# Edits to a minibinder against a DUF559 domain-containing protein

The target is a DUF559 domain-containing protein from Microbacteriaceae.

Target sequence: MLLDGRAESRPESQVRVALVLAGITGLEANVEIRDEAGAFLGRVDLCIARARVVIEYHGDYHRSEPGQWRRDVARARRLRAAGWIVIDLTGDDLADLASVVAQVRSALHH

Starting binder sequence: QLPPDIPAEEIIRLLREVADEPDFEDLGELIIENLGPRVESNPEARRVIRVLDEILRRRRERQ

Here is the predicted structure of the unmutated complex.
Amino acid sequence: MLLDGRAESRPESQVRVALVLAGITGLEANVEIRDEAGAFLGRVDLCIARARVVIEYHGDYHRSEPGQWRRDVARARRLRAAGWIVIDLTGDDLADLASVVAQVRSALHH
Amino acid sequence: QLPPDIPAEEIIRLLREVADEPDFEDLGELIIENLGPRVESNPEARRVIRVLDEILRRRRERQ
Repeated sequence: MLLDGRAESRPESQVRVALVLAGITGLEANVEIRDEAGAFLGRVDLCIARARVVIEYHGDYHRSEPGQWRRDVARARRLRAAGWIVIDLTGDDLADLASVVAQVRSALHH
Repeated sequence: QLPPDIPAEEIIRLLREVADEPDFEDLGELIIENLGPRVESNPEARRVIRVLDEILRRRRERQ
């Protein structure tokens, strides 16, 4: 069977390639993040664990199931409360991958 | 905007990891756009483009 529209990782793969082309290392994909006690904080698209940076792509919410944006907001709040820097990307950000790279570089230097 | 130093081995490993993704051609366009201008002067860019071309060729043969 050919892949269906599950090419759900297309924006994530574009972000991954752009970041690697920019020389950013330590990038992990589809990662579960837990606190020191083992409590689940969330599963994220991309992260750089050494810098506690998370990178999330949020697609078109009008095509998402109800409540998806609430779950995304709650996940980001949990991650931030645990000391993670969360970079939230949307389709507008994908139109300018150089800006995405700059956002990630900025997060890595804090 | 790419740095002058191209991490060809890392890029090649990633390209092979995602070679079967349905969006690979879009990734290929991104690579060509950013590395293509550097191919004549940068052997790492040439190496990446060579691998990309191989992957794209294999994908077309599977159609």

All structures and binding outcomes below are computed predictions, and none comes from an assay.

Candidate 1. Following two edits, L to D at position 30 and I to E at position 31, the binder is predicted to bind far more weakly. In the starting design these second-helix residues both rest on target V17, with binder L30 also reaching target L97 and binder I31 reaching target L21. The candidate has no reliable docked structure. Placing two carboxylates against a nonpolar patch is probably costly, although the edits cannot be judged separately.

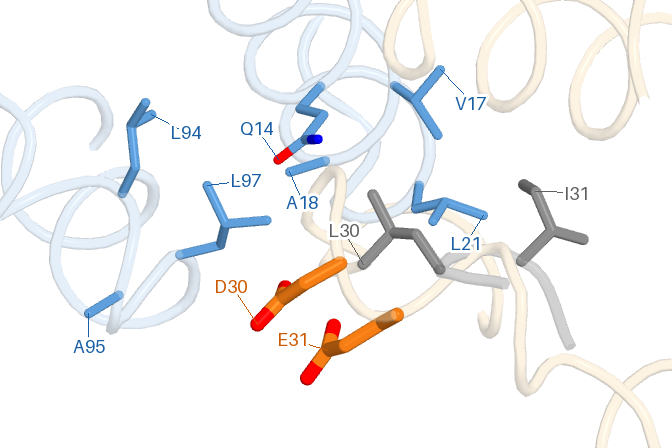
L to D at position 30 and I to E at position 31, laid onto the earlier pose near target V17, L21 and L97, with old side chains gray, new ones orange and target residues blue. In every panel, a dashed line is a polar contact in that particular model; the text counts only contacts that most of the models share.

Candidate 2. Carrying I to M at position 11 and L to G at position 30, the binder falls far below the running best in predicted binding. Binder I11, in the first helix, originally lies against target V20 and L21, and no dependable pose emerges after the edits. Glycine removes the side chain that covers target V17 and L97 and tends to loosen helices, but the methionine may share the blame.

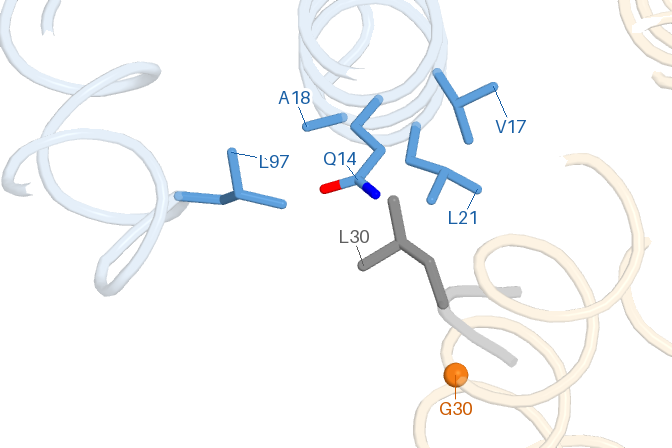
L to G at position 30, laid onto the earlier pose near target V17 and L97.

Candidate 3. The variant with I to M at position 31 is predicted to bind far less tightly than the running best. The model cannot place it with confidence. Methionine is still hydrophobic, so its longer, unbranched shape may be what suits the space beside target V17 and L21 poorly.

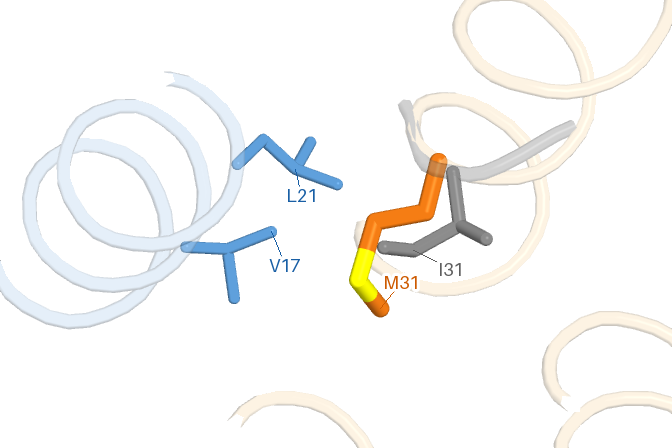
I to M at position 31, laid onto the earlier pose beside target V17 and L21.

Candidate 4. Here E to M at position 17 is examined, and predicted binding is greatly diminished. Binder E17 forms a salt bridge from the first helix to target R16. Methionine cannot pair with that charge, and the absence of a reliable pose suggests that the bridge helps hold the binder in place.

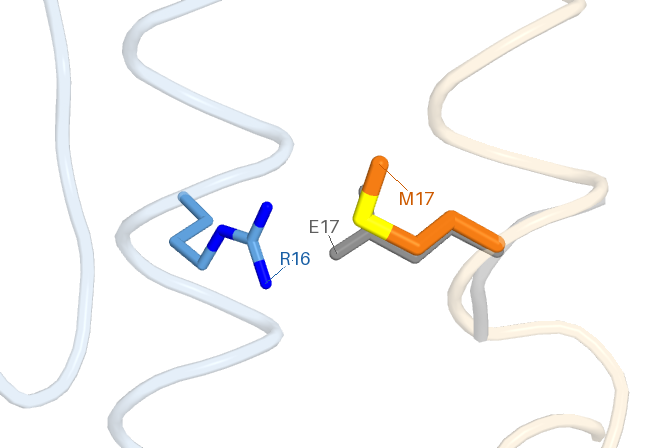
E to M at position 17, laid onto the earlier pose beside target R16.

Candidate 5. Following L to M at position 2, the binder is expected to bind about as strongly as before. Binder L2, in the N-terminal loop, rests on target L21, whereas methionine finds no lasting contact. Binder P3 also leaves target A22, so both contacts appear dispensable. The starting design remains the running best.

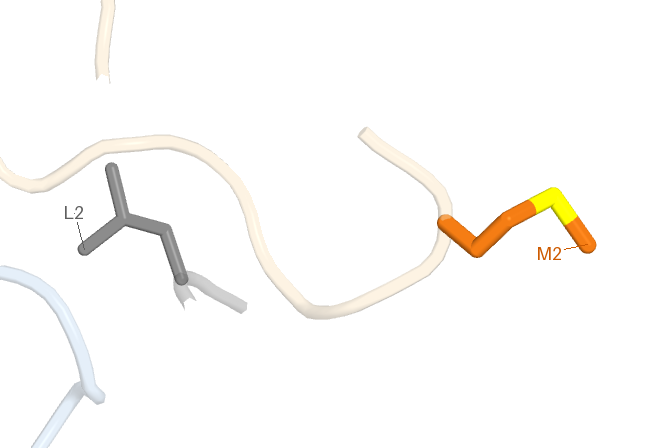
L to M at position 2, with the old binder laid onto the new pose and no target residue near enough to draw.

Candidate 6. With D to T at position 26, the binder roughly matches the running best in predicted binding. This second-helix residue only grazes the target, at Q14 as aspartate and at S9 as threonine, which probably explains why the lost charge matters little. The edit is not retained.

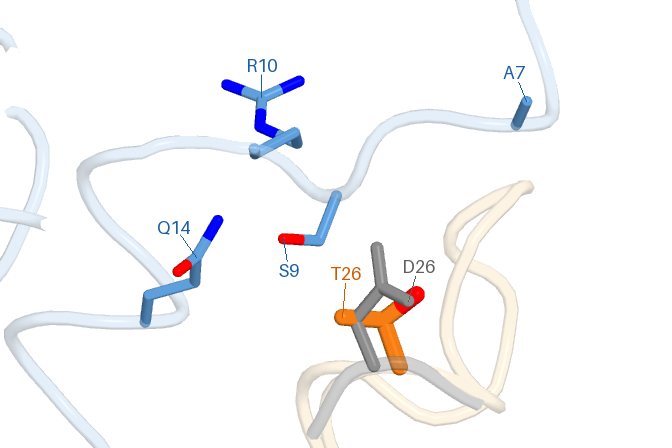
D to T at position 26, near target S9, R10 and Q14.

Candidate 7. The variant with E to P at position 10 is predicted to bind more tightly than the running best. Binder E10 lies against target V20, while proline makes only glancing contact, so added packing does not explain the gain. Proline may stiffen the early part of the first helix, or removing a charge beside a nonpolar residue may help. This candidate becomes the running best.

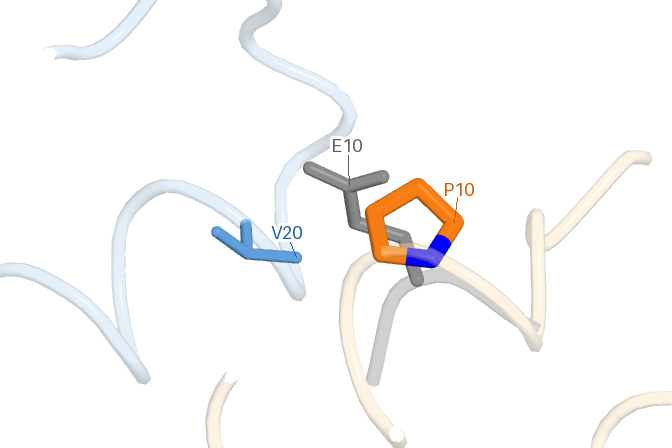
E to P at position 10, beside target V20.

Candidate 8. Here L to V at position 30 is examined, and modelled binding is diminished. Leucine packs against target V17 and L97, but the shorter valine only brushes target V17 and L21. Binder E21 also loses its contact with target R10. Together with candidates 1 and 2, this suggests that position 30 needs a hydrophobic side chain with leucine's reach.

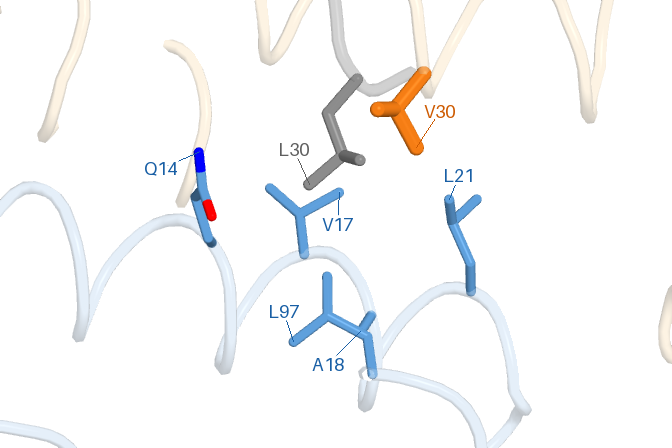
L to V at position 30, near target V17, L21 and L97.

Candidate 9. Following E to Y at position 21, predicted binding is far weaker. Binder E21, in the loop between the first two helices, lies against target R10 and hydrogen-bonds to target S13. The tyrosine variant yields no trustworthy pose, plausibly because a bulky neutral ring cannot replace a carboxylate beside these polar residues.

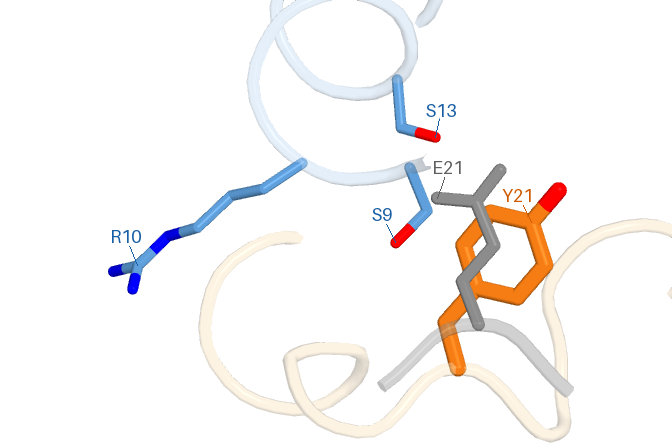
E to Y at position 21, near target R10 and S13.

Candidate 10. Carrying I to P at position 6 and V to L at position 18, the binder outperforms the running best in predicted binding. In the N-terminal loop, binder I6 has no lasting contact, whereas P6 settles on target L21 as binder L2 and P3 release target L21 and A22. In the first helix, binder V18 only skims target S13, and the longer leucine packs against it. Either new contact could account for the gain, and both edits are carried forward.

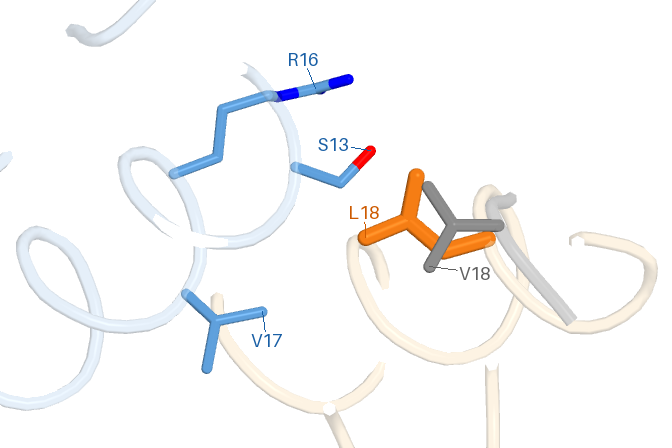
V to L at position 18, near target S13, R16 and V17.

Candidate 11. The variant with P to W at position 6 and L to E at position 18 is predicted to bind far less tightly than the running best. These edits replace the residues resting on target L21 and S13, respectively, and leave no reliable pose. Tryptophan may be too large, or glutamate may bring an unpaired charge into the interface; the two effects cannot be separated.

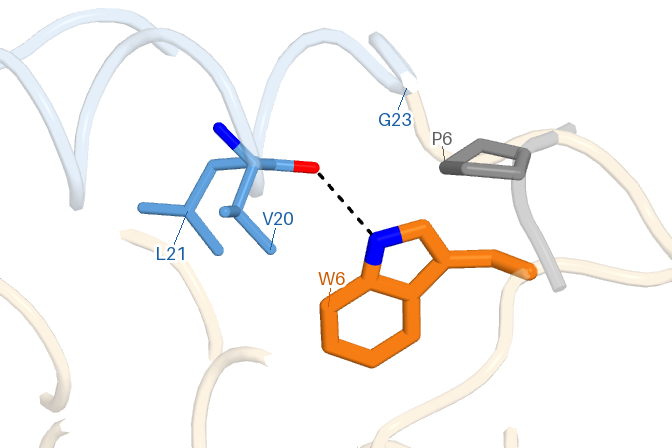
P to W at position 6, near target V20, L21 and G23.

Candidate 12. Here I to V at position 31 is examined, and computed binding is enhanced. Valine touches target V17 and L21 more lightly than isoleucine does, while binder I11 regains contact with target L21. The smaller branched residue may let the helices seat better, a reading consistent with the poor showing of the longer methionine in candidate 3. This candidate becomes the running best.

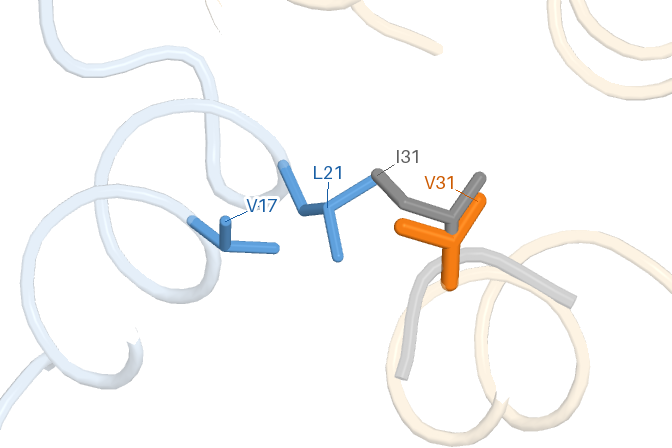
I to V at position 31, beside target V17 and L21.

Candidate 13. Following E to H at position 21, the binder is predicted to bind far more weakly. In the running best, binder E21 forms a salt bridge with target R10 and a hydrogen bond to target S13, and histidine keeps only the hydrogen bond. Binder D26 takes over the pairing with target R10, but binder L18 leaves target S13 and binder E17 approaches the like-charged target E8. The acid at position 21 therefore seems to help align the surrounding interface.

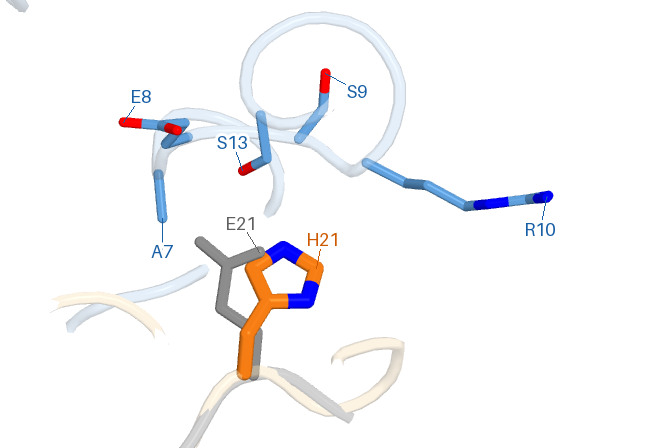
E to H at position 21, near target E8, R10 and S13.

Candidate 14. With L to P at position 2 and L to V at position 27, the binder underperforms the running best in predicted binding. Position 2 has no lasting target contact with either residue. In the second helix, binder L27 spans target S13, Q14 and V17, while valine reaches only V17. That reduced coverage is the likelier cause, although neither edit is tested alone.

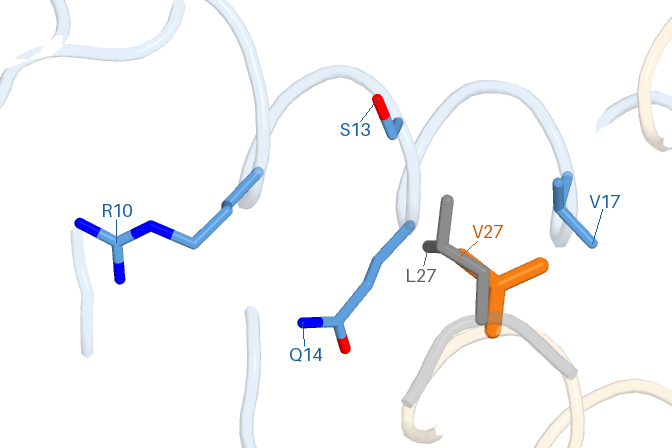
L to V at position 27, near target S13, Q14 and V17.

Candidate 15. The variant with L to Y at position 18 is expected to bind far less tightly than the running best. Tyrosine keeps leucine's contact with target S13, adds packing on target V17 and hydrogen-bonds to target R16. However, binder I11 comes off target V20, and binder E21 loses its hydrogen bond to target S13. The large ring apparently gains its own contacts by displacing others.

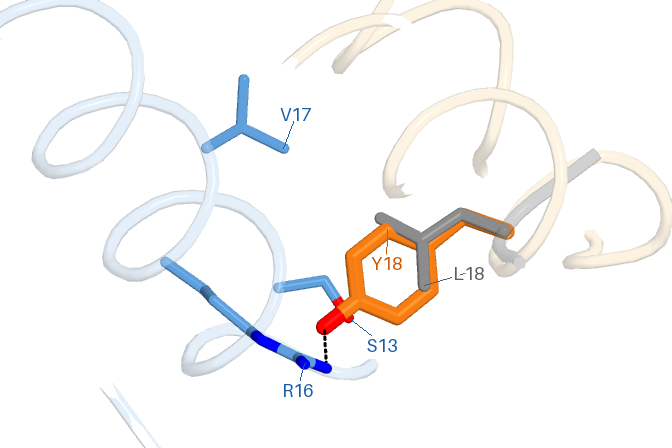
L to Y at position 18, near target S13, R16 and V17.

Candidate 16. Here L to K at position 35 is examined, and predicted binding is greatly diminished. Binder L35, in the second helix, is one of several residues enclosing target L21. The lysine variant cannot be docked reliably, probably because its charge is unwelcome in this hydrophobic cluster.

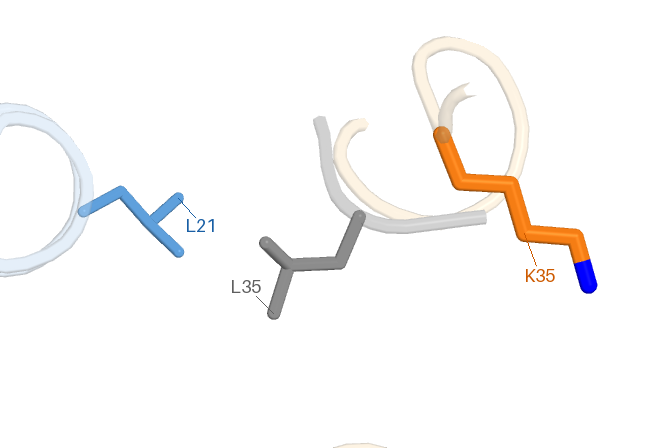
L to K at position 35, laid onto the earlier pose beside target L21.

Candidate 17. Following P to F at position 6 and E to S at position 21, modelled binding is weaker. Phenylalanine does not keep proline's hold on target L21, which binder L2 contacts instead. Serine gives up the links to target R10 and S13, lying against target E8 and S9 and hydrogen-bonding to the S9 backbone. Binder D23 also meets target S9, while binder L18 leaves target S13. The lost salt bridge fits the other results at position 21, but either edit may contribute.

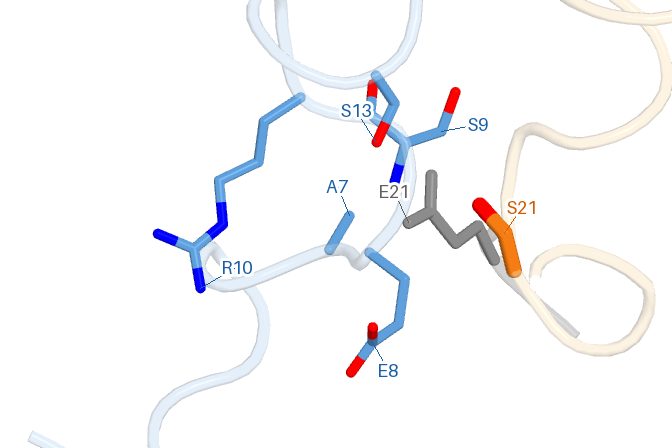
E to S at position 21, near target E8, S9, R10 and S13.

Candidate 12 is the best design overall, with a confidently modelled interface and far stronger predicted binding than the start. It carries I to P at position 6, E to P at position 10, V to L at position 18 and I to V at position 31.

Final binder sequence: QLPPDPPAEPIIRLLRELADEPDFEDLGELVIENLGPRVESNPEARRVIRVLDEILRRRRERQ

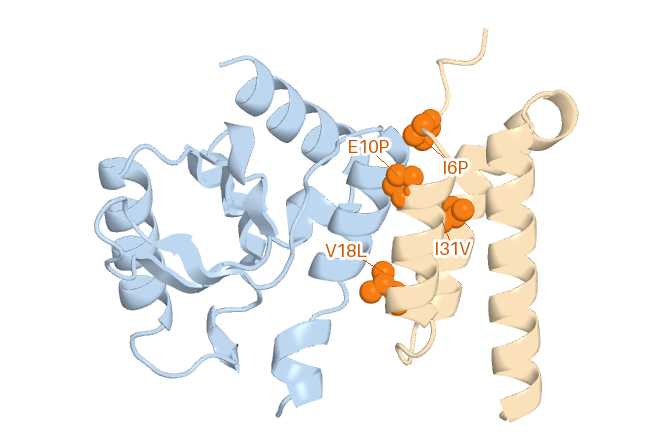
The final complex, with the target pale blue, the binder pale orange and the side chains that differ from the start as orange spheres.

The predictions favor a binder that covers target V17, V20, L21 and L97 with closely fitted, mostly aliphatic side chains. Binder P6, I11, N34 and L35 surround target L21, while binder L14, L27 and L30 cover target V17 and its neighbors, with L18 resting on target S13. Size matters in both directions: leucine is preferred to valine at position 30, and probably at 27, whereas valine is preferred to isoleucine at 31. Proline is favored at position 10 despite making little contact.

Beside this patch, the predictions favor two binder glutamates, E17 paired with target R16 and E21 paired with target R10 and hydrogen-bonded to target S13. Positions 2 and 26 tolerate the single edits tried. The changes to avoid are removing either glutamate, putting charge into the hydrophobic cluster, and introducing methionine at 31, tyrosine at 18 or, less certainly, an aromatic ring at 6.